# Tuning a nanobody against an HxlR family regulator

The target was an HxlR family transcriptional regulator from Alkalibaculum bacchi. The site addressed by the nanobody was mostly helical, with charged target residues such as Lys43, Glu93 and Lys96 lying beside a nonpolar patch formed by Trp37, Val99, Pro100 and Val103.

Target sequence: MKRMQSELQYGSNAGNRYDFKITQKVLAGKWKNILIWNIHLHKNIRFNKFKKFIPDITTKMLSQELKFLCDHDIVEKTIYNYVPPMVVYSLTERGKSLVPILVAMNQWGIHNKDILENKKES

Starting nanobody sequence: EVQLLESGGGLVQPGGSLRLSCAASGRSFKILSVAWFRQAPGKERELVSEIFKQGLILYADSVKGRFTISRDNSKNTLYLQMNSLKPEDTAVYYCNAEGHEKGKLFDYWGQGTLVTVSS

Here is the predicted structure of the unmutated complex.
Amino acid sequence: MKRMQSELQYGSNAGNRYDFKITQKVLAGKWKNILIWNIHLHKNIRFNKFKKFIPDITTKMLSQELKFLCDHDIVEKTIYNYVPPMVVYSLTERGKSLVPILVAMNQWGIHNKDILENKKES
Amino acid sequence: EVQLLESGGGLVQPGGSLRLSCAASGRSFKILSVAWFRQAPGKERELVSEIFKQGLILYADSVKGRFTISRDNSKNTLYLQMNSLKPEDTAVYYCNAEGHEKGKLFDYWGQGTLVTVSS
Repeated sequence: MKRMQSELQYGSNAGNRYDFKITQKVLAGKWKNILIWNIHLHKNIRFNKFKKFIPDITTKMLSQELKFLCDHDIVEKTIYNYVPPMVVYSLTERGKSLVPILVAMNQWGIHNKDILENKKES
Repeated sequence: EVQLLESGGGLVQPGGSLRLSCAASGRSFKILSVAWFRQAPGKERELVSEIFKQGLILYADSVKGRFTISRDNSKNTLYLQMNSLKPEDTAVYYCNAEGHEKGKLFDYWGQGTLVTVSS
């Protein structure tokens, strides 16, 4: 209990404890956010359907990004034992918990899109 | 097991309004979000709006400013106020609740209620 309370008190124990690196690693790159979002929108997706919703992703990149998300317990791979097998991807509870964060990030970006225009001024 | 029952669908003229309701009953487990989805004939089901348990609300771009999602936890009821309706809003509207158990997600779906927008 006390260890949990200390970990929740920013600045009192660690000075500048910010665990942004974990979130950044999980969401890094062009495709992880888009994959999590599309799996959320469709509740689950078969492997061969991803390119319908994300036409620009290559099969190699799709496989790599899905493997990463599965290895980190963000996405769950389910294999249905047909011949041939059907492979379906869905969010885990941990993966679902990222969706509100992605929504907030997107809403902030839309509201503040003019910042990138200001940054081009020098 | 959660049972969801939608109501409030019907025929309305363009520019009109409807209010959809979704009453939840039965045993409720760890619900993470509640949402409205819709499916027009020949089209894929799409998310219309969602309330996450943390309170954040999401709207599809096509309905922003016209639709308002809300809930009354005391009545276990989810609402969708639909204003300025367009023919493109014609669809079967489904109530959804997504919960979790032992790290896995599962969905509860209502039977759907038809909304038709035509003159």

All structures were predicted, and every effect on binding was computed from them rather than measured. Residues are numbered sequentially along each chain, not by an antibody scheme. Each round made one mutation in the parent sequence, meaning the best design up to that point.

## CDR3 and the target's lysine pair

Round 1 made the mutation Glu98Asp in the nanobody's CDR3. Glu98 formed salt bridges with target Lys43 and Lys96, and also rested against Lys96. The predicted effect was negative, and the parent sequence was kept. The variant could not be placed confidently on the target, so its contacts were unknown. Aspartate keeps the charge but is one methylene shorter, which suggested that reach mattered for bridging the lysines.

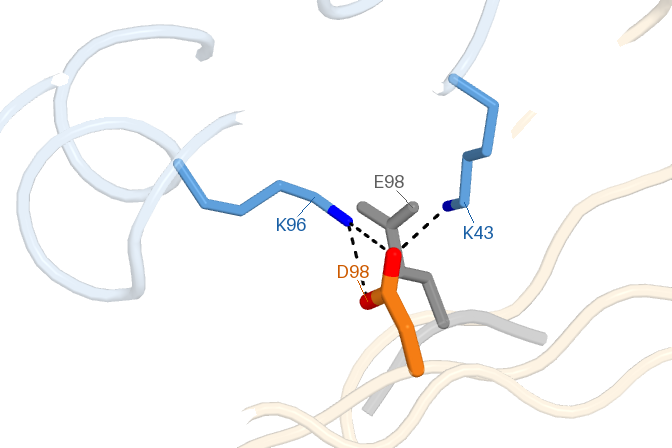
Glu98Asp is shown with target Lys43 and Lys96, with the old side chain in gray, the new one in orange and target residues in blue. Throughout, dashed lines are the polar contacts of just the one model drawn; the text follows the consensus of the predictions, so the two can differ.

Round 2 replaced the same bridging glutamate with an aromatic residue, Glu98Tyr. This variant ranked far lower than the parent sequence and was discarded. Again, no reliable model of the complex emerged. Tyrosine has no negative charge to offer the lysines, and its bulky ring may also have fitted poorly beside them.

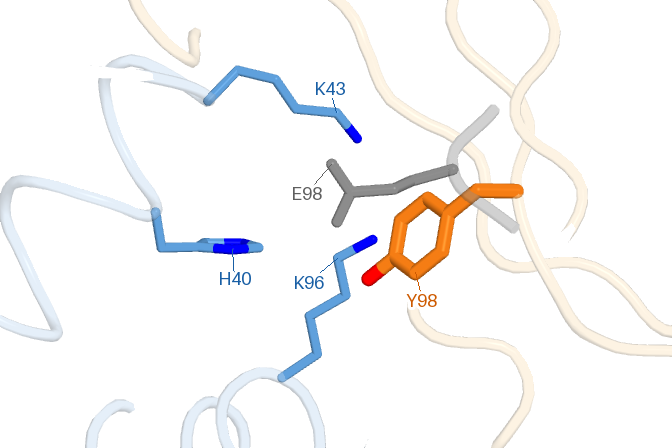
Glu98Tyr is shown near target His40, Lys43 and Lys96.

## CDR2 at Pro100 and Val103 of the target

In round 3, Leu56Asn changed a CDR2 leucine that lay against target Pro100 and Val103. The mutation was predicted to weaken binding and was dropped. The modelled placement was too uncertain to reveal new contacts. Asparagine is close to leucine in size, so polarity was the likelier problem: an amide gives up favorable interactions with water when it is buried against hydrocarbon.

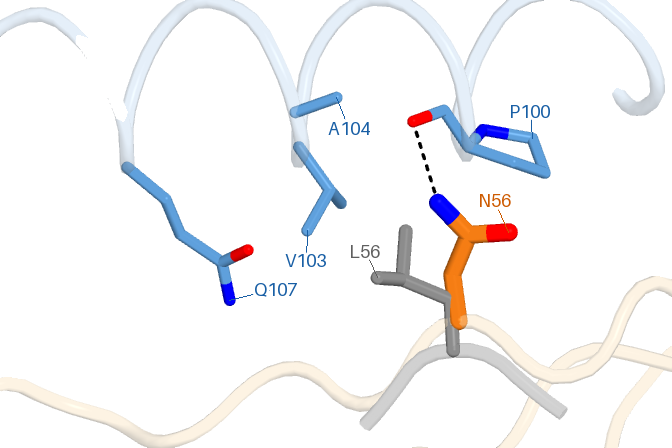
Leu56Asn appears with target Pro100, Val103, Ala104 and Gln107.

## The loops around target Glu93, Lys96 and Glu76

Round 4 introduced His100Gly into CDR3, where the histidine leaned on target Glu93 and hydrogen-bonded to it. The variant ranked higher and became the new parent sequence. Gly100 only grazed Glu93, while nanobody Phe52 gained a contact with target Lys96. The lost histidine contacts did not explain the improvement. Possibly the smaller, more flexible glycine let the loop settle more comfortably; a residue that touches the target is not necessarily the best one for its position.

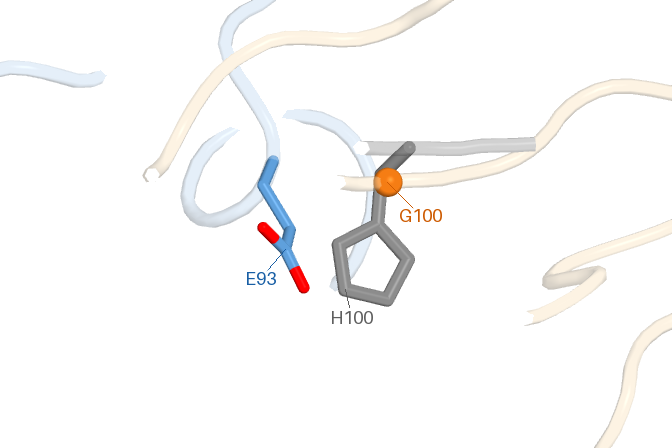
His100Gly is shown beside target Glu93.

Round 5 tested Gly103Ile, further along CDR3. The backbone of Gly103 made hydrogen bonds to target Glu93, including a link between the main chains. The predicted effect was negative, so glycine stayed. Ile103 preserved the main-chain link but lost the other hydrogen bonding to Glu93. A branched side chain restricts the backbone far more than glycine does, and it may have turned the loop from its preferred shape.

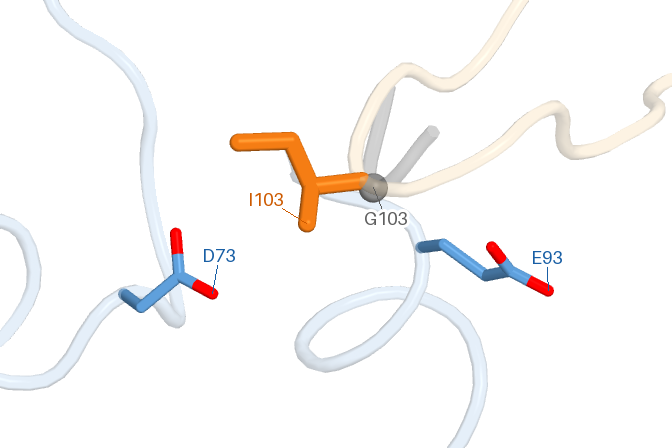
Gly103Ile is drawn with target Asp73 and Glu93.

Round 6 moved to CDR1 with Ser33Glu, at a serine that hydrogen-bonded to target Lys96. The design ranked lower and was set aside. Glu33 did form a salt bridge with Lys96, but nanobody Leu32 and Glu98 both lost their packing against that lysine. Lys96 already paired with nanobody Glu50 and Glu98 in the starting design, so another long acidic side chain probably crowded a well-supplied site.

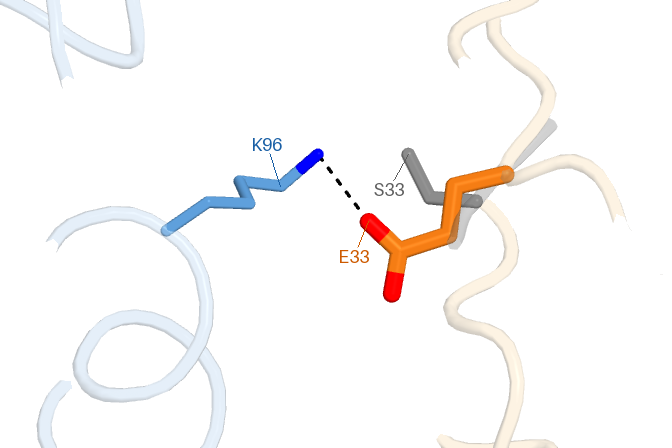
Ser33Glu is shown next to target Lys96.

In round 7, Lys104His altered a CDR3 lysine that formed a salt bridge with target Glu76. The ranking was essentially unchanged, and the parent sequence was retained. His104 made a hydrogen bond to the same glutamate. Either that bond compensated for the salt bridge, or the pairing had contributed little to begin with.

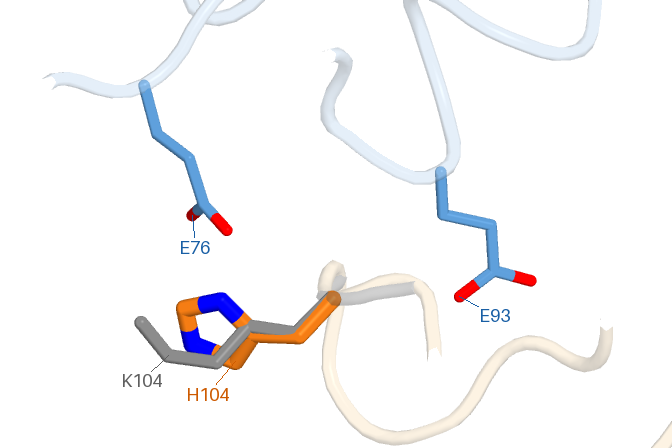
Lys104His appears with target Glu76 and Glu93.

## The nonpolar patch and the base of CDR3

Round 8 made Leu58Phe in CDR2, where the leucine touched target Trp37 and Val103. This mutation was predicted to strengthen binding, and it joined His100Gly in the parent sequence. Phe58 contacted the same target residues. The gain therefore probably came from a closer fit, with a broad aromatic ring covering the tryptophan and valine more fully than leucine had.

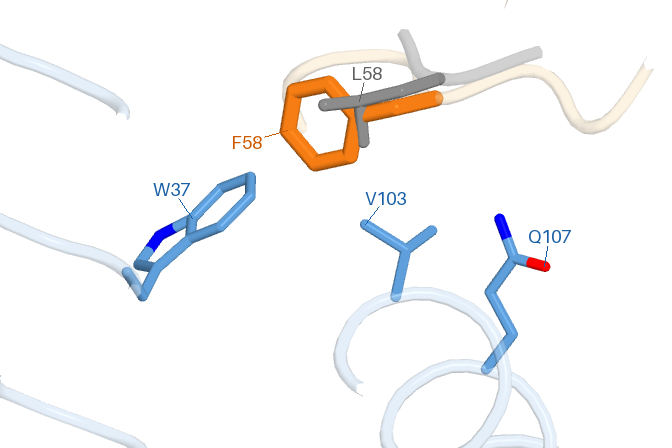
Leu58Phe is shown with target Trp37, Val103 and Gln107.

Round 9 lengthened an acidic side chain near the end of CDR3 through Asp107Glu. Asp107 lay against target Lys43 and formed a salt bridge with it. The predicted effect was neutral, and the mutation was not kept. Glu107 still touched Lys43 but traded the salt bridge for a hydrogen bond to target Asn44. Elsewhere in the nanobody, Glu98 gained packing against target Lys43, Asn96 lost its hydrogen bond to that lysine, and Phe52 and Leu105 lost contact with target Lys96 and Thr92, respectively. These shifts apparently balanced out.

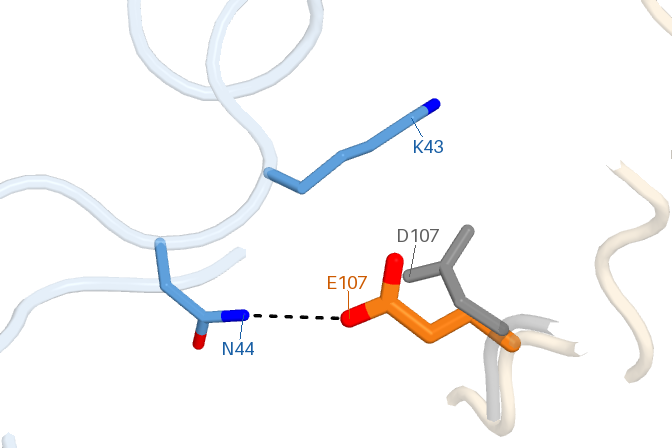
Asp107Glu is drawn beside target Lys43 and Asn44.

Round 10 returned to the CDR2 leucine on target Pro100 and Val103, this time with Leu56Val. The variant ranked level with the parent sequence, which stayed in place. Val56 maintained both contacts. Read alongside Leu56Asn, this suggested that nonpolar character mattered more here than exact side-chain length.

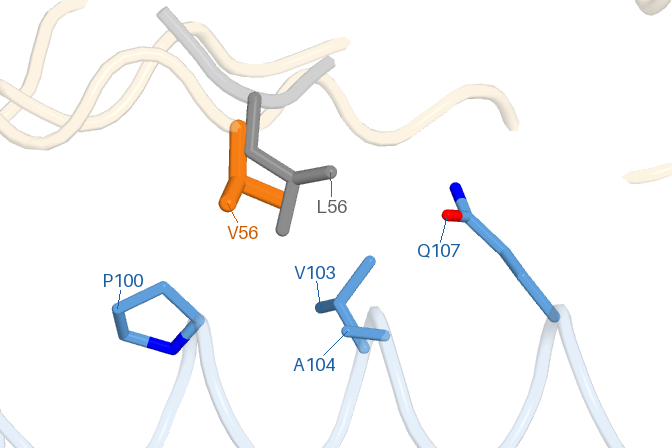
Leu56Val appears with target Pro100, Val103, Ala104 and Gln107.

## Polar side chains in CDR1 and CDR3

Round 11 tried Ser28Thr at a CDR1 position with no consistent contact with the target. Predicted binding stayed about the same, and serine was retained. Thr28 did not engage the target consistently either, so its added methyl group presumably had nothing to act on.

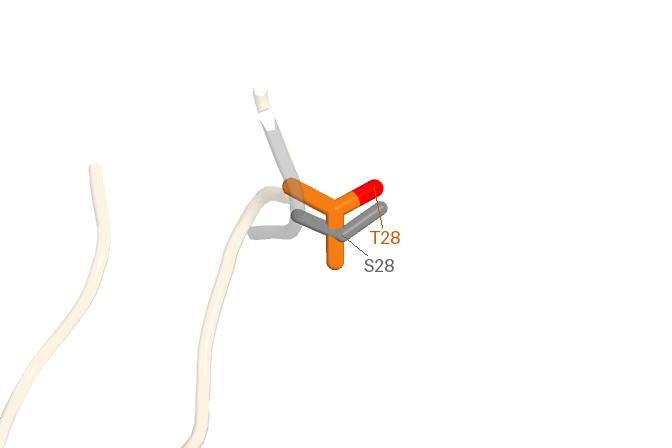
Ser28Thr is shown with no target residue near enough to be drawn.

In round 12, Lys104Arg exchanged the CDR3 lysine paired with target Glu76 for another positively charged residue. The predicted effect was neutral, leaving the parent sequence as it was. Arg104 preserved the salt bridge. Since lysine, histidine and arginine all ranked alike, this position seemed to accept several ways of meeting the glutamate.

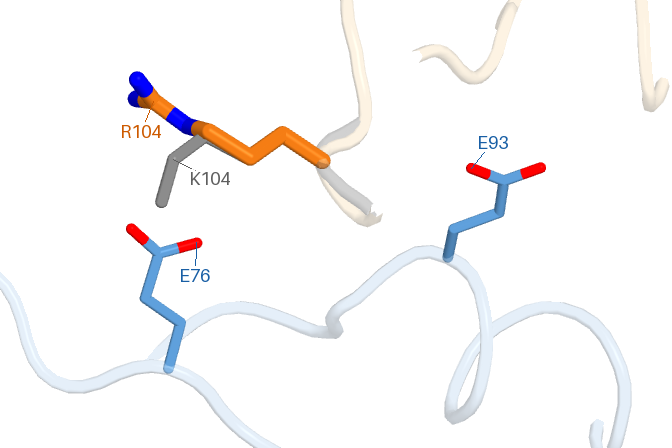
Lys104Arg is drawn with target Glu76 and Glu93.

Round 13 made Asp107His, replacing the CDR3 aspartate that touched and paired with target Lys43. The ranking held steady, and the mutation was not carried forward. His107 rested on Lys43 without a salt bridge. As with Asp107Glu, nanobody Glu98 gained packing against that lysine, Asn96 lost its hydrogen bond to it, and Phe52 parted from target Lys96. Nanobody Leu105 also lost contact with target Glu93. Both variants at position 107 gave up the salt bridge without a clear cost, implying that it was dispensable.

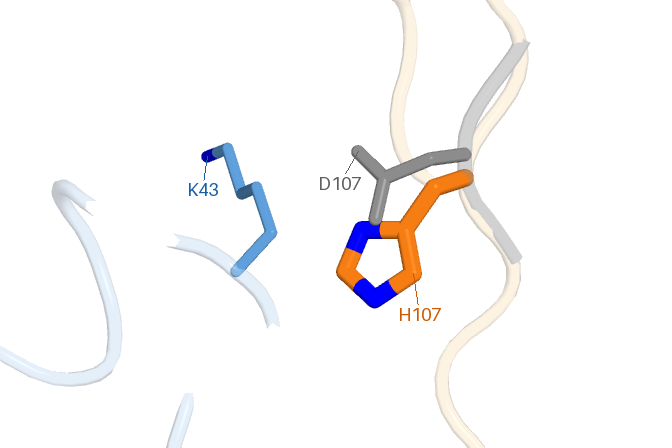
Asp107His is shown beside target Lys43.

## CDR2 near target Trp37 and Gln107

Round 14 applied Phe58Pro to the CDR2 ring that covered target Trp37 and Val103. Binding was predicted to weaken, so phenylalanine remained. Pro58 reached Val103 but not Trp37, and the backbone of neighboring Ile57 lost its hydrogen bond to target Gln107. In CDR3, Glu98 gained packing against target Lys43, Asn96 lost its hydrogen bond to that lysine, and Leu105 lost contact with target Glu93. Proline was probably too small to span the patch, and its rigid ring may have distorted the adjacent backbone.

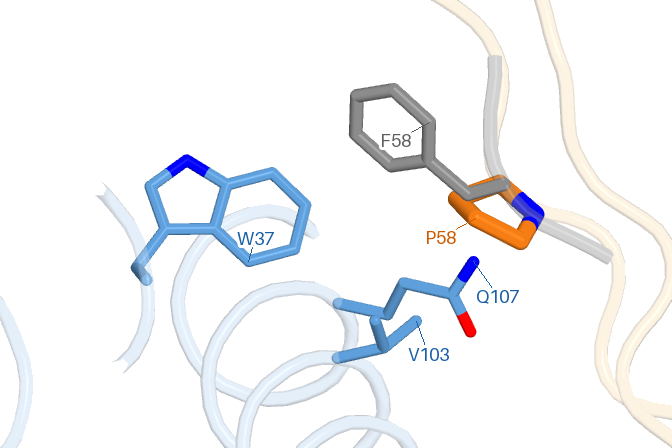
Phe58Pro appears with target Trp37, Val103 and Gln107.

Round 15 tested Ile57Leu at the CDR2 residue whose backbone hydrogen-bonded to target Gln107. The variant ranked about the same as the parent sequence and was not adopted. Leu57 kept the hydrogen bond. Because the contact ran through the main chain, swapping similar side chains likely made little difference.

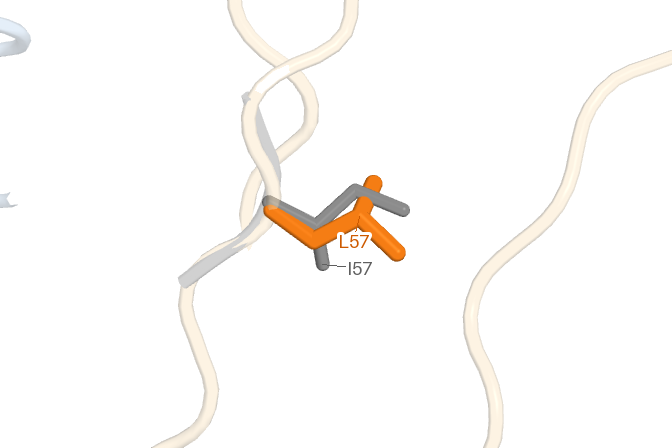
Ile57Leu is shown without target residues, as none lay close enough to draw.

## The interface as a whole

The best design carried His100Gly/Leu58Phe. It ranked far higher than the starting nanobody, although its interface was predicted with only moderate confidence.

Final nanobody sequence: EVQLLESGGGLVQPGGSLRLSCAASGRSFKILSVAWFRQAPGKERELVSEIFKQGLIFYADSVKGRFTISRDNSKNTLYLQMNSLKPEDTAVYYCNAEGGEKGKLFDYWGQGTLVTVSS

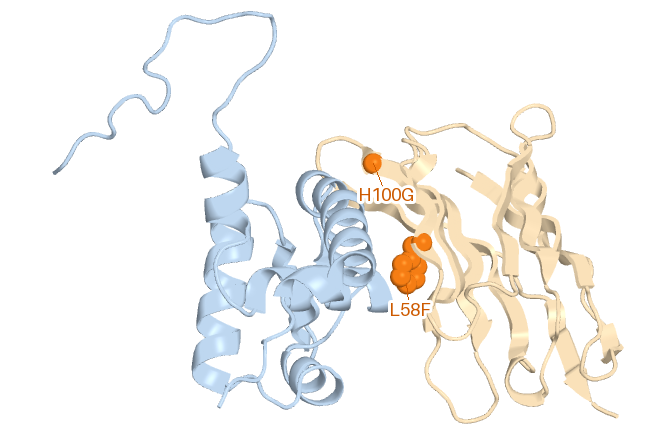
The whole final complex is shown with the target in pale blue, the nanobody in pale orange and the side chains that differ from the start as orange spheres.

On the charged part of the site, the predictions favored glutamate at nanobody position 98, where it reached both target Lys43 and Lys96, over a shorter acid or an aromatic ring. They also preferred a small serine at position 33 to a further acid beside Lys96. Near target Glu93, they favored glycine at nanobody positions 100 and 103 over the larger residues compared. Nanobody Glu50, Phe52 and Leu105, along with framework residues Phe37, Glu44, Leu47 and Trp109, also contacted the target, but their importance was untested.

On the nonpolar patch, the predictions favored an aliphatic side chain at nanobody position 56 and phenylalanine at position 58, against target Trp37 and Val103. Nanobody positions 28, 57, 104 and 107 tolerated the mutations tried but gained nothing from them. The changes to avoid, according to the models, were shortening or neutralizing the glutamate at 98, crowding target Lys96, adding bulk at the CDR3 glycines, and placing a polar residue at 56 or proline at 58.